Designing a minibinder for a nucleoid-associated protein

The target is the bacterial nucleoid-associated protein LBMAG21_06940.

Target sequence: MARFGGMPGGGGGMDMMRLMKQAQKMQEDAAKLQQDMQAARFEGKSGGGMVTVTVNGHGHLVSVNIEPSLCSPDDVELLEDLIVTAAKEASSVAQSEQEKGMEKITGTLEGLNLPPGLF

Starting binder sequence: SKSFKEIAEEILEEVKEEGASEETIETLKEALEVLEKKKDKEPNYQIKIYLAIVKAIAKAGMAEGLELQIELIKKEQ

In silico complex, binder last:
Amino acid sequence: MARFGGMPGGGGGMDMMRLMKQAQKMQEDAAKLQQDMQAARFEGKSGGGMVTVTVNGHGHLVSVNIEPSLCSPDDVELLEDLIVTAAKEASSVAQSEQEKGMEKITGTLEGLNLPPGLF
Amino acid sequence: SKSFKEIAEEILEEVKEEGASEETIETLKEALEVLEKKKDKEPNYQIKIYLAIVKAIAKAGMAEGLELQIELIKKEQ
């Protein structure tokens, strides 16, 4: 859109077209980022690597790997804690990577910064 | 982890400090209200994109551009 109705001093008709094209590109790039995050894999580890949790870029659980030595009745609470710890790390990494991707996309509007924890 | 209302107020304040017209500020308020009603119906990344767009248009002083964005946001189901 090269211009809007004739408001005097509104200014920026040429800038408006550029801005709207950049906005469209951001929408497309964000949608692609979300699709790429579905296929992405991020790991969290705990207990020196004895528990590994893998999530996708949206934080959805993909797999859990547990060293068999942790599968004793005497170690249930330890195992539960290690799973929670590994899952938190995996989710944190996934969220960080998604936020980095979004900051790269929104940064194309010259200094426009939104809080990374929005919502 | 700011709430939507806190982010909206920050955007309004920043745009006011840059000297935006009353028309632009009022139109920005309308856009932010529409987005607030949509925030639970759209993915978070989409709301972030809309916020970036309306903030940029408001900083450019383009009240008519904000009105167009309001209509586009309302059409997205």

Every structure and binding effect here is predicted by computation rather than measured.

1. Is Tyr45His/Glu64Leu predicted to harm or help the complex? Harm it, so the starting design remains the parent sequence. The binder gets a smaller, more polar ring in helix 3 and loses a charge in helix 4. Neither design docks convincingly, so contacts cannot explain the difference.

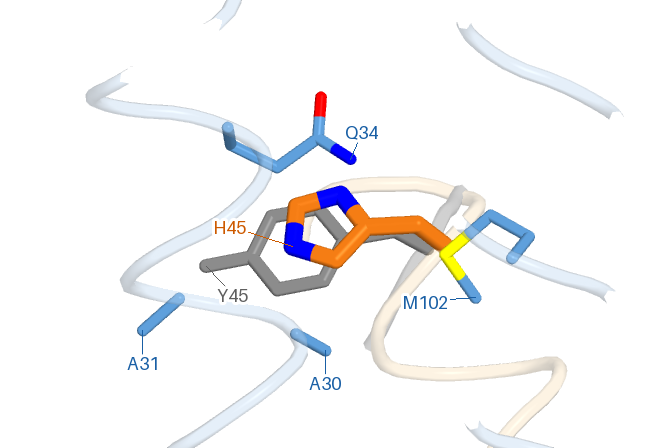
Tyr45His is shown with target Ala30, Ala31, Gln34 and Met102, the old side chain in gray, the new in orange and target residues in blue. Dashes in these pictures mark polar contacts in a single prediction; only those that persist from model to model count as bonds in the text.

2. Is Ala52Val/Ala56Asn/Met62Phe predicted to bind worse than the parent sequence? No, better, and all three replacements carry forward. A defined complex now appears. In helix 3, Val52 rests against target Met26, Thr106 and Leu112, while Asn56 meets target Leu109 and hydrogen-bonds to the Glu110 backbone. The loop's Phe62 lies against target Asp15, Met16 and Leu19. Valine and phenylalanine plausibly suit these largely oily patches, though no replacement can be credited alone.

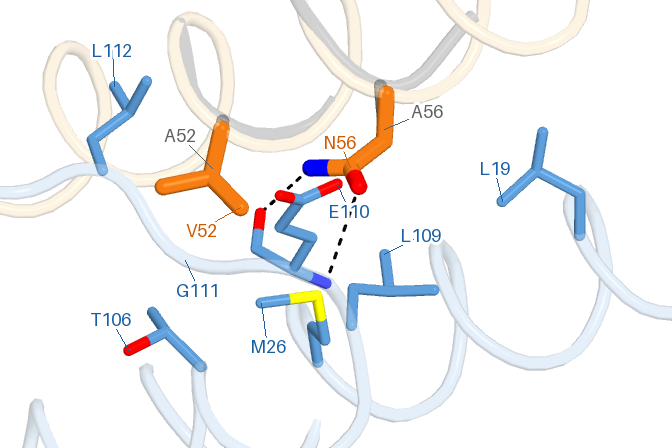
Ala52Val and Ala56Asn with target Met26, Thr106, Leu109, Glu110 and Leu112.

3. Does Glu42Leu/Glu64Asp cost us any predicted binding? No, it gains binding and becomes the parent sequence. Loop position 42 makes no lasting contact either way, but the shorter acid at 64 now meets target Met16. Binder Tyr45 adds target Ala31, and Tyr50 hydrogen-bonds to target Gln27, while Lys55 and Asn56 release target Leu112 and Glu110. The benefit may therefore be indirect.

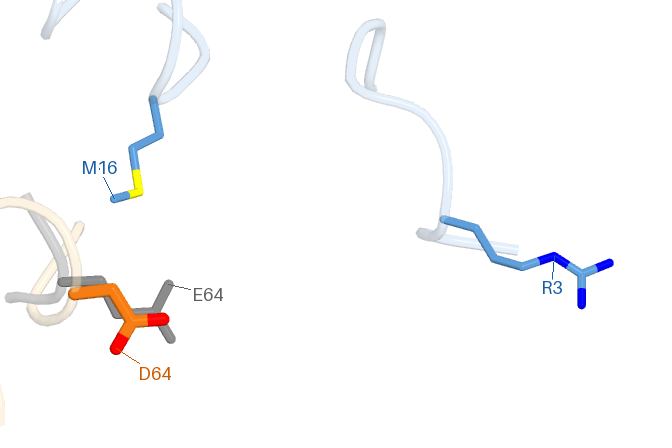
Glu64Asp with target Arg3 and Met16.

4. Is the computed effect of Asn44Met/Tyr45Phe/Val52Ile on affinity enhancing, neutral or detrimental? Detrimental, so the parent sequence stays. Position 44 keeps target Leu118, but the binder shifts. Phe45 leaves target Ala30 and Ala31 for a site including Leu33, His58 and Met102, and the larger Ile52 trades target Met26 and Leu109 for Gly111 and Leu112. Losing the hydrogen bond from binder Tyr50 to target Gln27 may contribute.

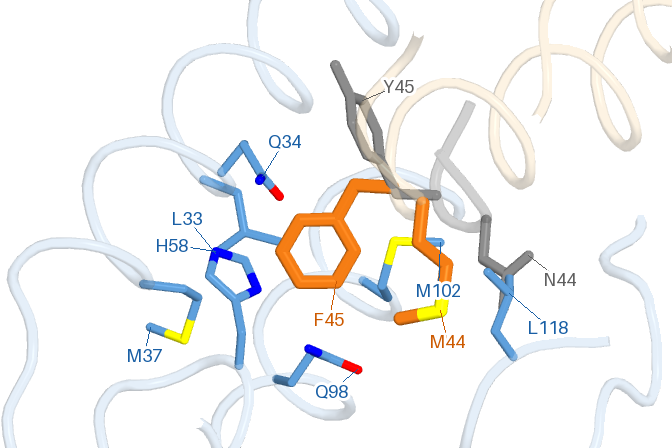
Tyr45Phe and Asn44Met with target Leu33, His58, Met102 and Leu118.

5. Is predicted binding gained or reduced with Ile7Leu/Ile49Phe? Greatly reduced, and the pair is dropped. In the parent sequence, Ile7 of helix 1 touches target Leu112 and Leu114, and Ile49 nestles among target Met26, Gln27, Ala30 and Met102. The variant has no reliable placement. A phenyl ring may be too bulky between those target helices, although Ile7Leu could share the blame.

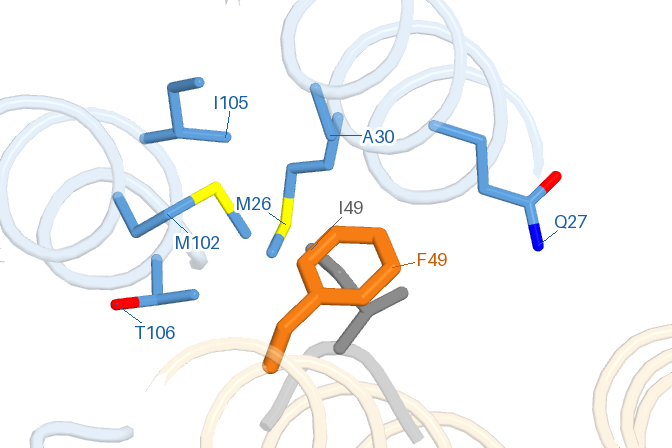
Ile49Phe with target Met26, Gln27, Ala30 and Met102.

6. In modelled binding, is Ala20Glu/Tyr50Gln an improvement or a regression? Neither; it performs on par and is not kept. Binder loop position 20 stays out of steady contact, and Gln50 only grazes target Gln27, where tyrosine made a hydrogen bond. New contacts may compensate as the binder shifts: Lys2 reaches target Leu118, and Tyr45 moves to target Leu33 and His58.

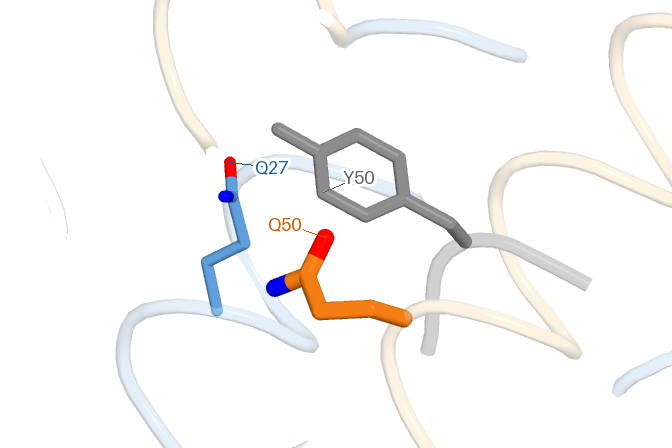
Tyr50Gln with target Gln27.

7. Is Ile7Lys/Tyr50Gln expected to harm or help the complex? Neither; it is roughly neutral, and the parent sequence stands. The charged Lys7 gives up isoleucine's packing against target Leu112 and Leu114, while Gln50 preserves the hydrogen bond to target Gln27. The binder resettles with Pro43 against target Gln34 and Tyr45 hydrogen-bonded to target His58, perhaps offsetting the loss.

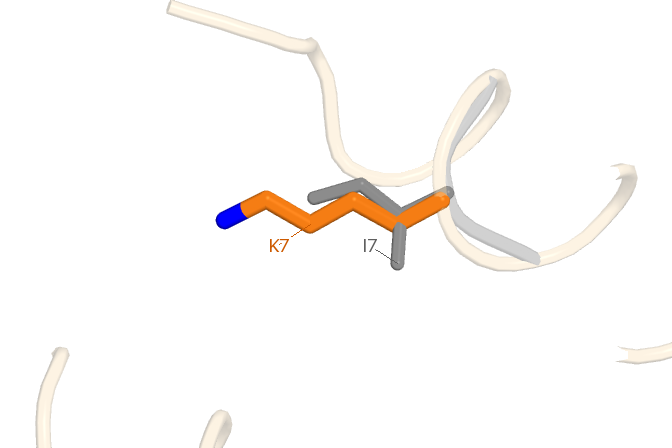
Ile7Lys, with the old binder overlaid on the new pose and no target residue near enough to draw.

8. Is Tyr50Gln/Ile73Lys predicted to bind worse than the parent sequence? No, better, and both replacements are kept. Gln50 hydrogen-bonds to target Gln27, which Lys73 in helix 4 now brushes; isoleucine had no lasting contact there. The binder shifts, bringing Pro43 against target Gln34 and His58 and moving Tyr45 from target Ala30, Ala31 and Gln34 to Leu33. Since Tyr50Gln brings no net gain with its earlier partners, Lys73 may matter, though its light contact hardly explains why.

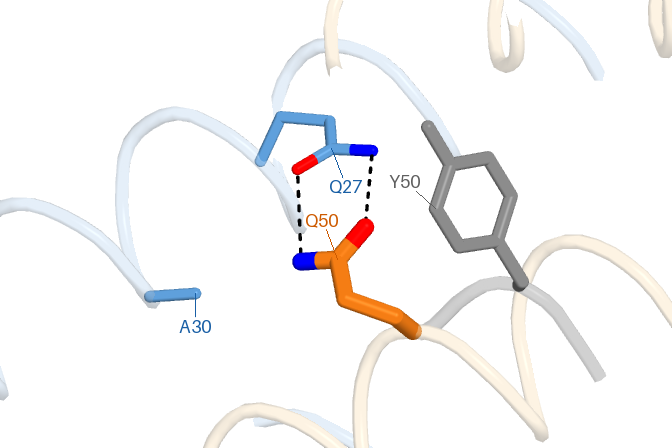
Tyr50Gln with target Gln27 and Ala30.

9. Does Ile11Tyr/Gln46Asn/Ile53Glu cost us any predicted binding? Yes, a great deal, and it is discarded. No dependable complex remains. In the parent sequence, Gln46 hydrogen-bonds to target Gln34 and the Ala30 backbone, and Ile53 covers target Met26 and Gln27. Asparagine may fall short of those bonds, and glutamate would put a charge against methionine. Binder Ile11 has no steady target contact, but replacing it could disturb the fold.

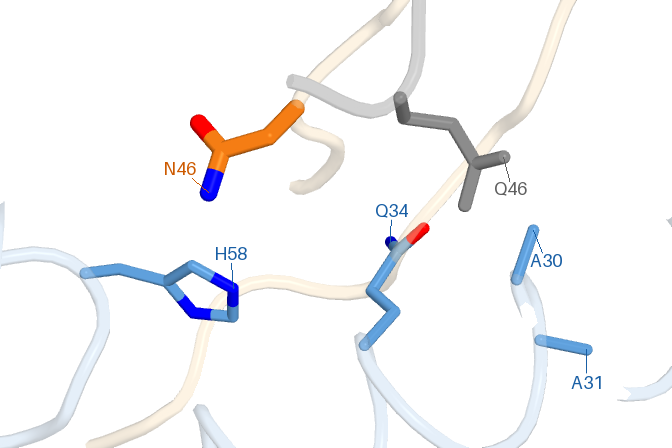
Gln46Asn, overlaid on the earlier pose, with target Ala30, Ala31, Gln34 and His58.

10. Is Lys48Gly/Phe62Leu enhancing, neutral or detrimental to computed affinity? Strongly detrimental, so neither replacement stays. Binder Lys48 lies along target Met102, Leu114 and Leu118, and Phe62 against target Met16 and Met20, whereas the variant cannot be placed with confidence. Glycine removes lysine's long carbon chain and may loosen helix 3, while leucine offers the methionines less surface.

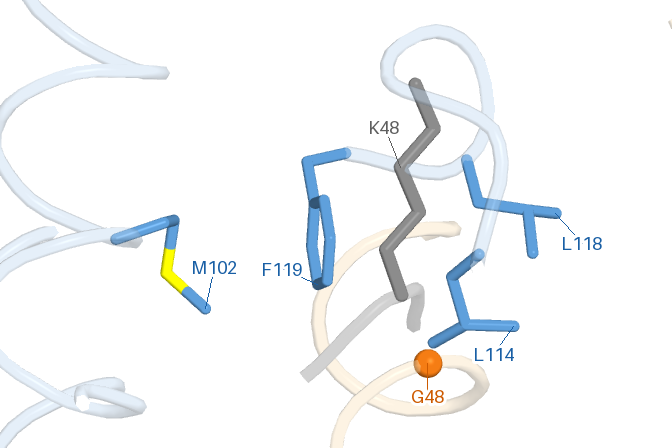
Lys48Gly with target Met102, Leu114, Leu118 and Phe119.

11. Is predicted binding gained or reduced with Asn56Asp/Ile57Arg? Sharply reduced, and the parent sequence is retained. Binder Asn56 and Ile57 sit against target Leu109 and Met20, respectively. The variant finds no convincing fit, plausibly because both replacements bring charges to nonpolar partners that cannot make up for the water they displace.

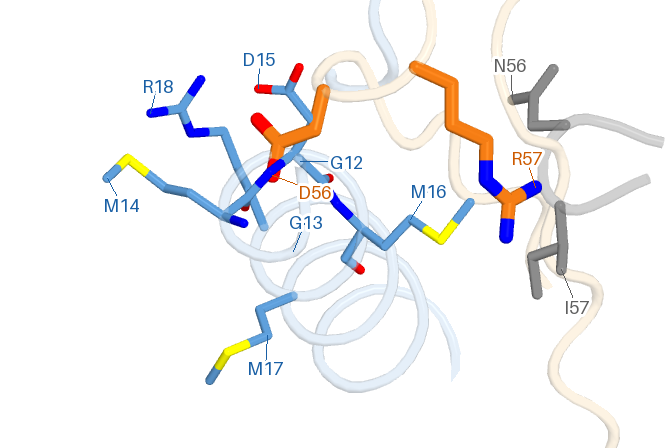
Ile57Arg and Asn56Asp, overlaid on the earlier pose, with target Gly12 through Arg18.

12. In modelled binding, is Ser1Ala/Leu51Thr an improvement or a regression? A large regression, and it is set aside. Binder Ser1 only skims target Gly117, as Leu51 does target Leu118 and Phe119, so contacts do not explain why docking becomes uncertain. Threonine, which favors helices less than leucine, might unsettle helix 3.

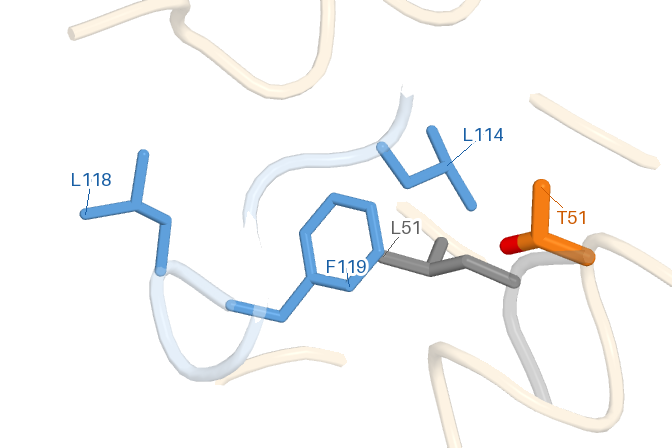
Leu51Thr with target Leu114, Leu118 and Phe119.

13. Is Ser3Leu/Ile7Met/Tyr45His predicted to be harmful or helpful? Very harmful, so the parent sequence holds. There, Ser3 lightly meets target Phe119, and Ile7 packs against target Leu118 and Phe119. Tyr45 sits among target Leu33, His58, Gln98 and Met102, hydrogen-bonding to His58. The variant lacks a trustworthy placement; histidine may be too short for that site, though this step does not isolate it.

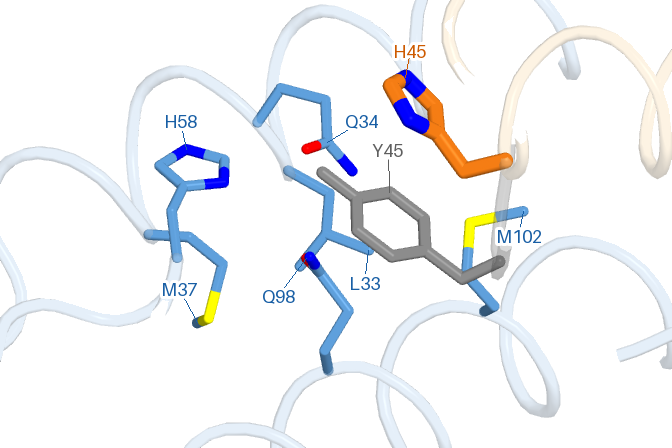
Tyr45His with target Leu33, His58, Gln98 and Met102.

14. Is Asn44Tyr/Phe62Ile expected to bind worse than the parent sequence? Yes, far worse, and it is not adopted. Binder Asn44 touches target Phe119, and Phe62 spans target Met16 and Met20, but the variant has no well-defined complex. Tyrosine may crowd the first site, and, as in step 10, the methionines lose an aromatic partner.

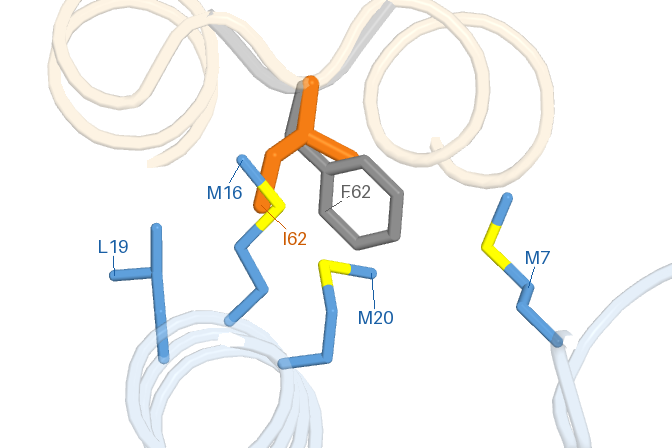
Phe62Ile, overlaid on the earlier pose, with target Met7, Met16, Leu19 and Met20.

15. Does Tyr45Phe/Asn56Ala cost us anything in computed binding? Yes, much is lost, and the pair is dropped. Phe45 keeps target Leu33, Gln98 and Met102 but lacks the hydroxyl to bond with His58. Ala56 merely brushes target Leu19, Leu109 and Leu112, where asparagine packed against Leu109. Binder Phe4 and Ile47 also release target Phe119, so the damage may extend beyond the missing hydrogen bond.

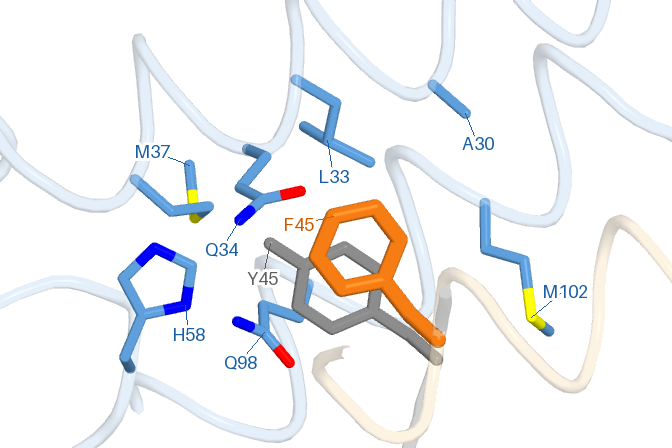
Tyr45Phe with target Leu33, Gln34, His58, Gln98 and Met102.

16. Is predicted binding gained or reduced with Lys2Leu/Leu51Ala/Lys55Arg? Greatly reduced, leaving the parent sequence in place. Position 2 trades a backbone hydrogen bond with target Gly117 for contact with Pro115, and Ala51 loses leucine's faint contacts. Arg55 leaves target Leu112 for Leu109 and a hydrogen bond to the Glu110 backbone. That bond apparently cannot repay a shift that pulls Phe4 off target Phe119 and Pro43 off target Gln34 and His58.

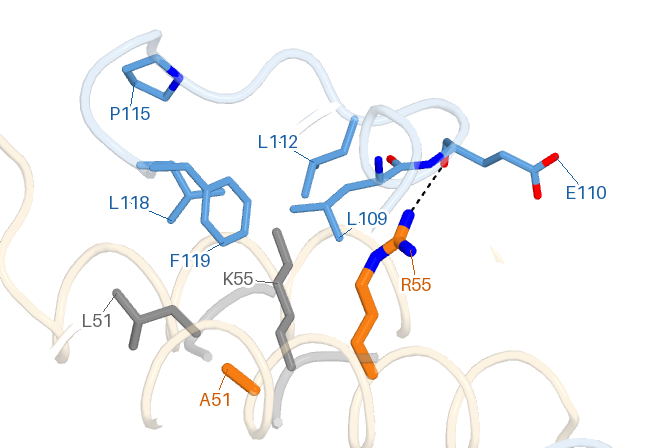
Lys55Arg and Leu51Ala with target Leu109, Glu110, Leu112, Leu118 and Phe119.

The best design comes from step 8 and is predicted to bind far better than the start, with a confidently modelled interface. It carries Glu42Leu/Tyr50Gln/Ala52Val/Ala56Asn/Met62Phe/Glu64Asp/Ile73Lys.

Final binder sequence: SKSFKEIAEEILEEVKEEGASEETIETLKEALEVLEKKKDKLPNYQIKIQLVIVKNIAKAGFADGLELQIELKKKEQ

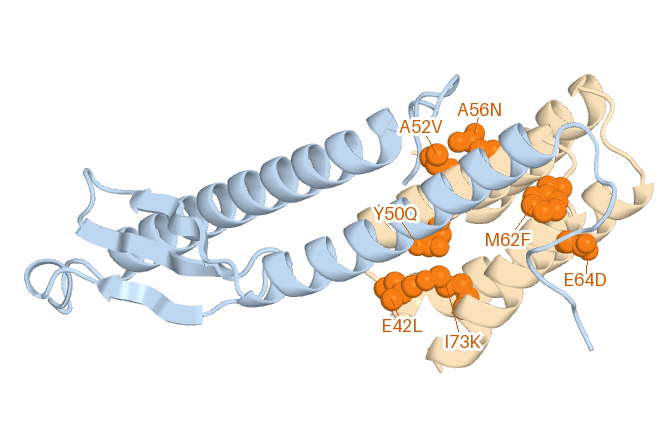
The final complex, with the target pale blue, the binder pale orange and side chains that differ from the start as orange spheres.

What does this target want? The predictions favor a binder whose helix 3 lays nonpolar surface along the target's methionines and leucines. Medium-sized branched side chains suit the middle: Ile49 against target Met102 and Ile105, Val52 against target Thr106 and Leu114, Ile53 against target Met26, and Ile57 against target Met20. Binder Lys48, Lys55 and Asn56 add packing. At the flanks, an aromatic Phe62 meets target Met16 and Met20, while Phe4, Ile7, Asn44 and Ile47 gather around target Phe119.

The favored hydrogen bonds join Tyr45 to target His58, Gln46 to target Ala30 and Gln34, Gln50 and Gln69 to target Gln27, and the Lys2 backbone to target Gly117.

Because the replacements come in groups, individual warnings remain inferences. The predictions favor keeping Tyr45, Gln46, Leu51 and Phe62, and avoiding glycine at binder position 48, a bulky ring at 49, and charges at 53, 56 and 57.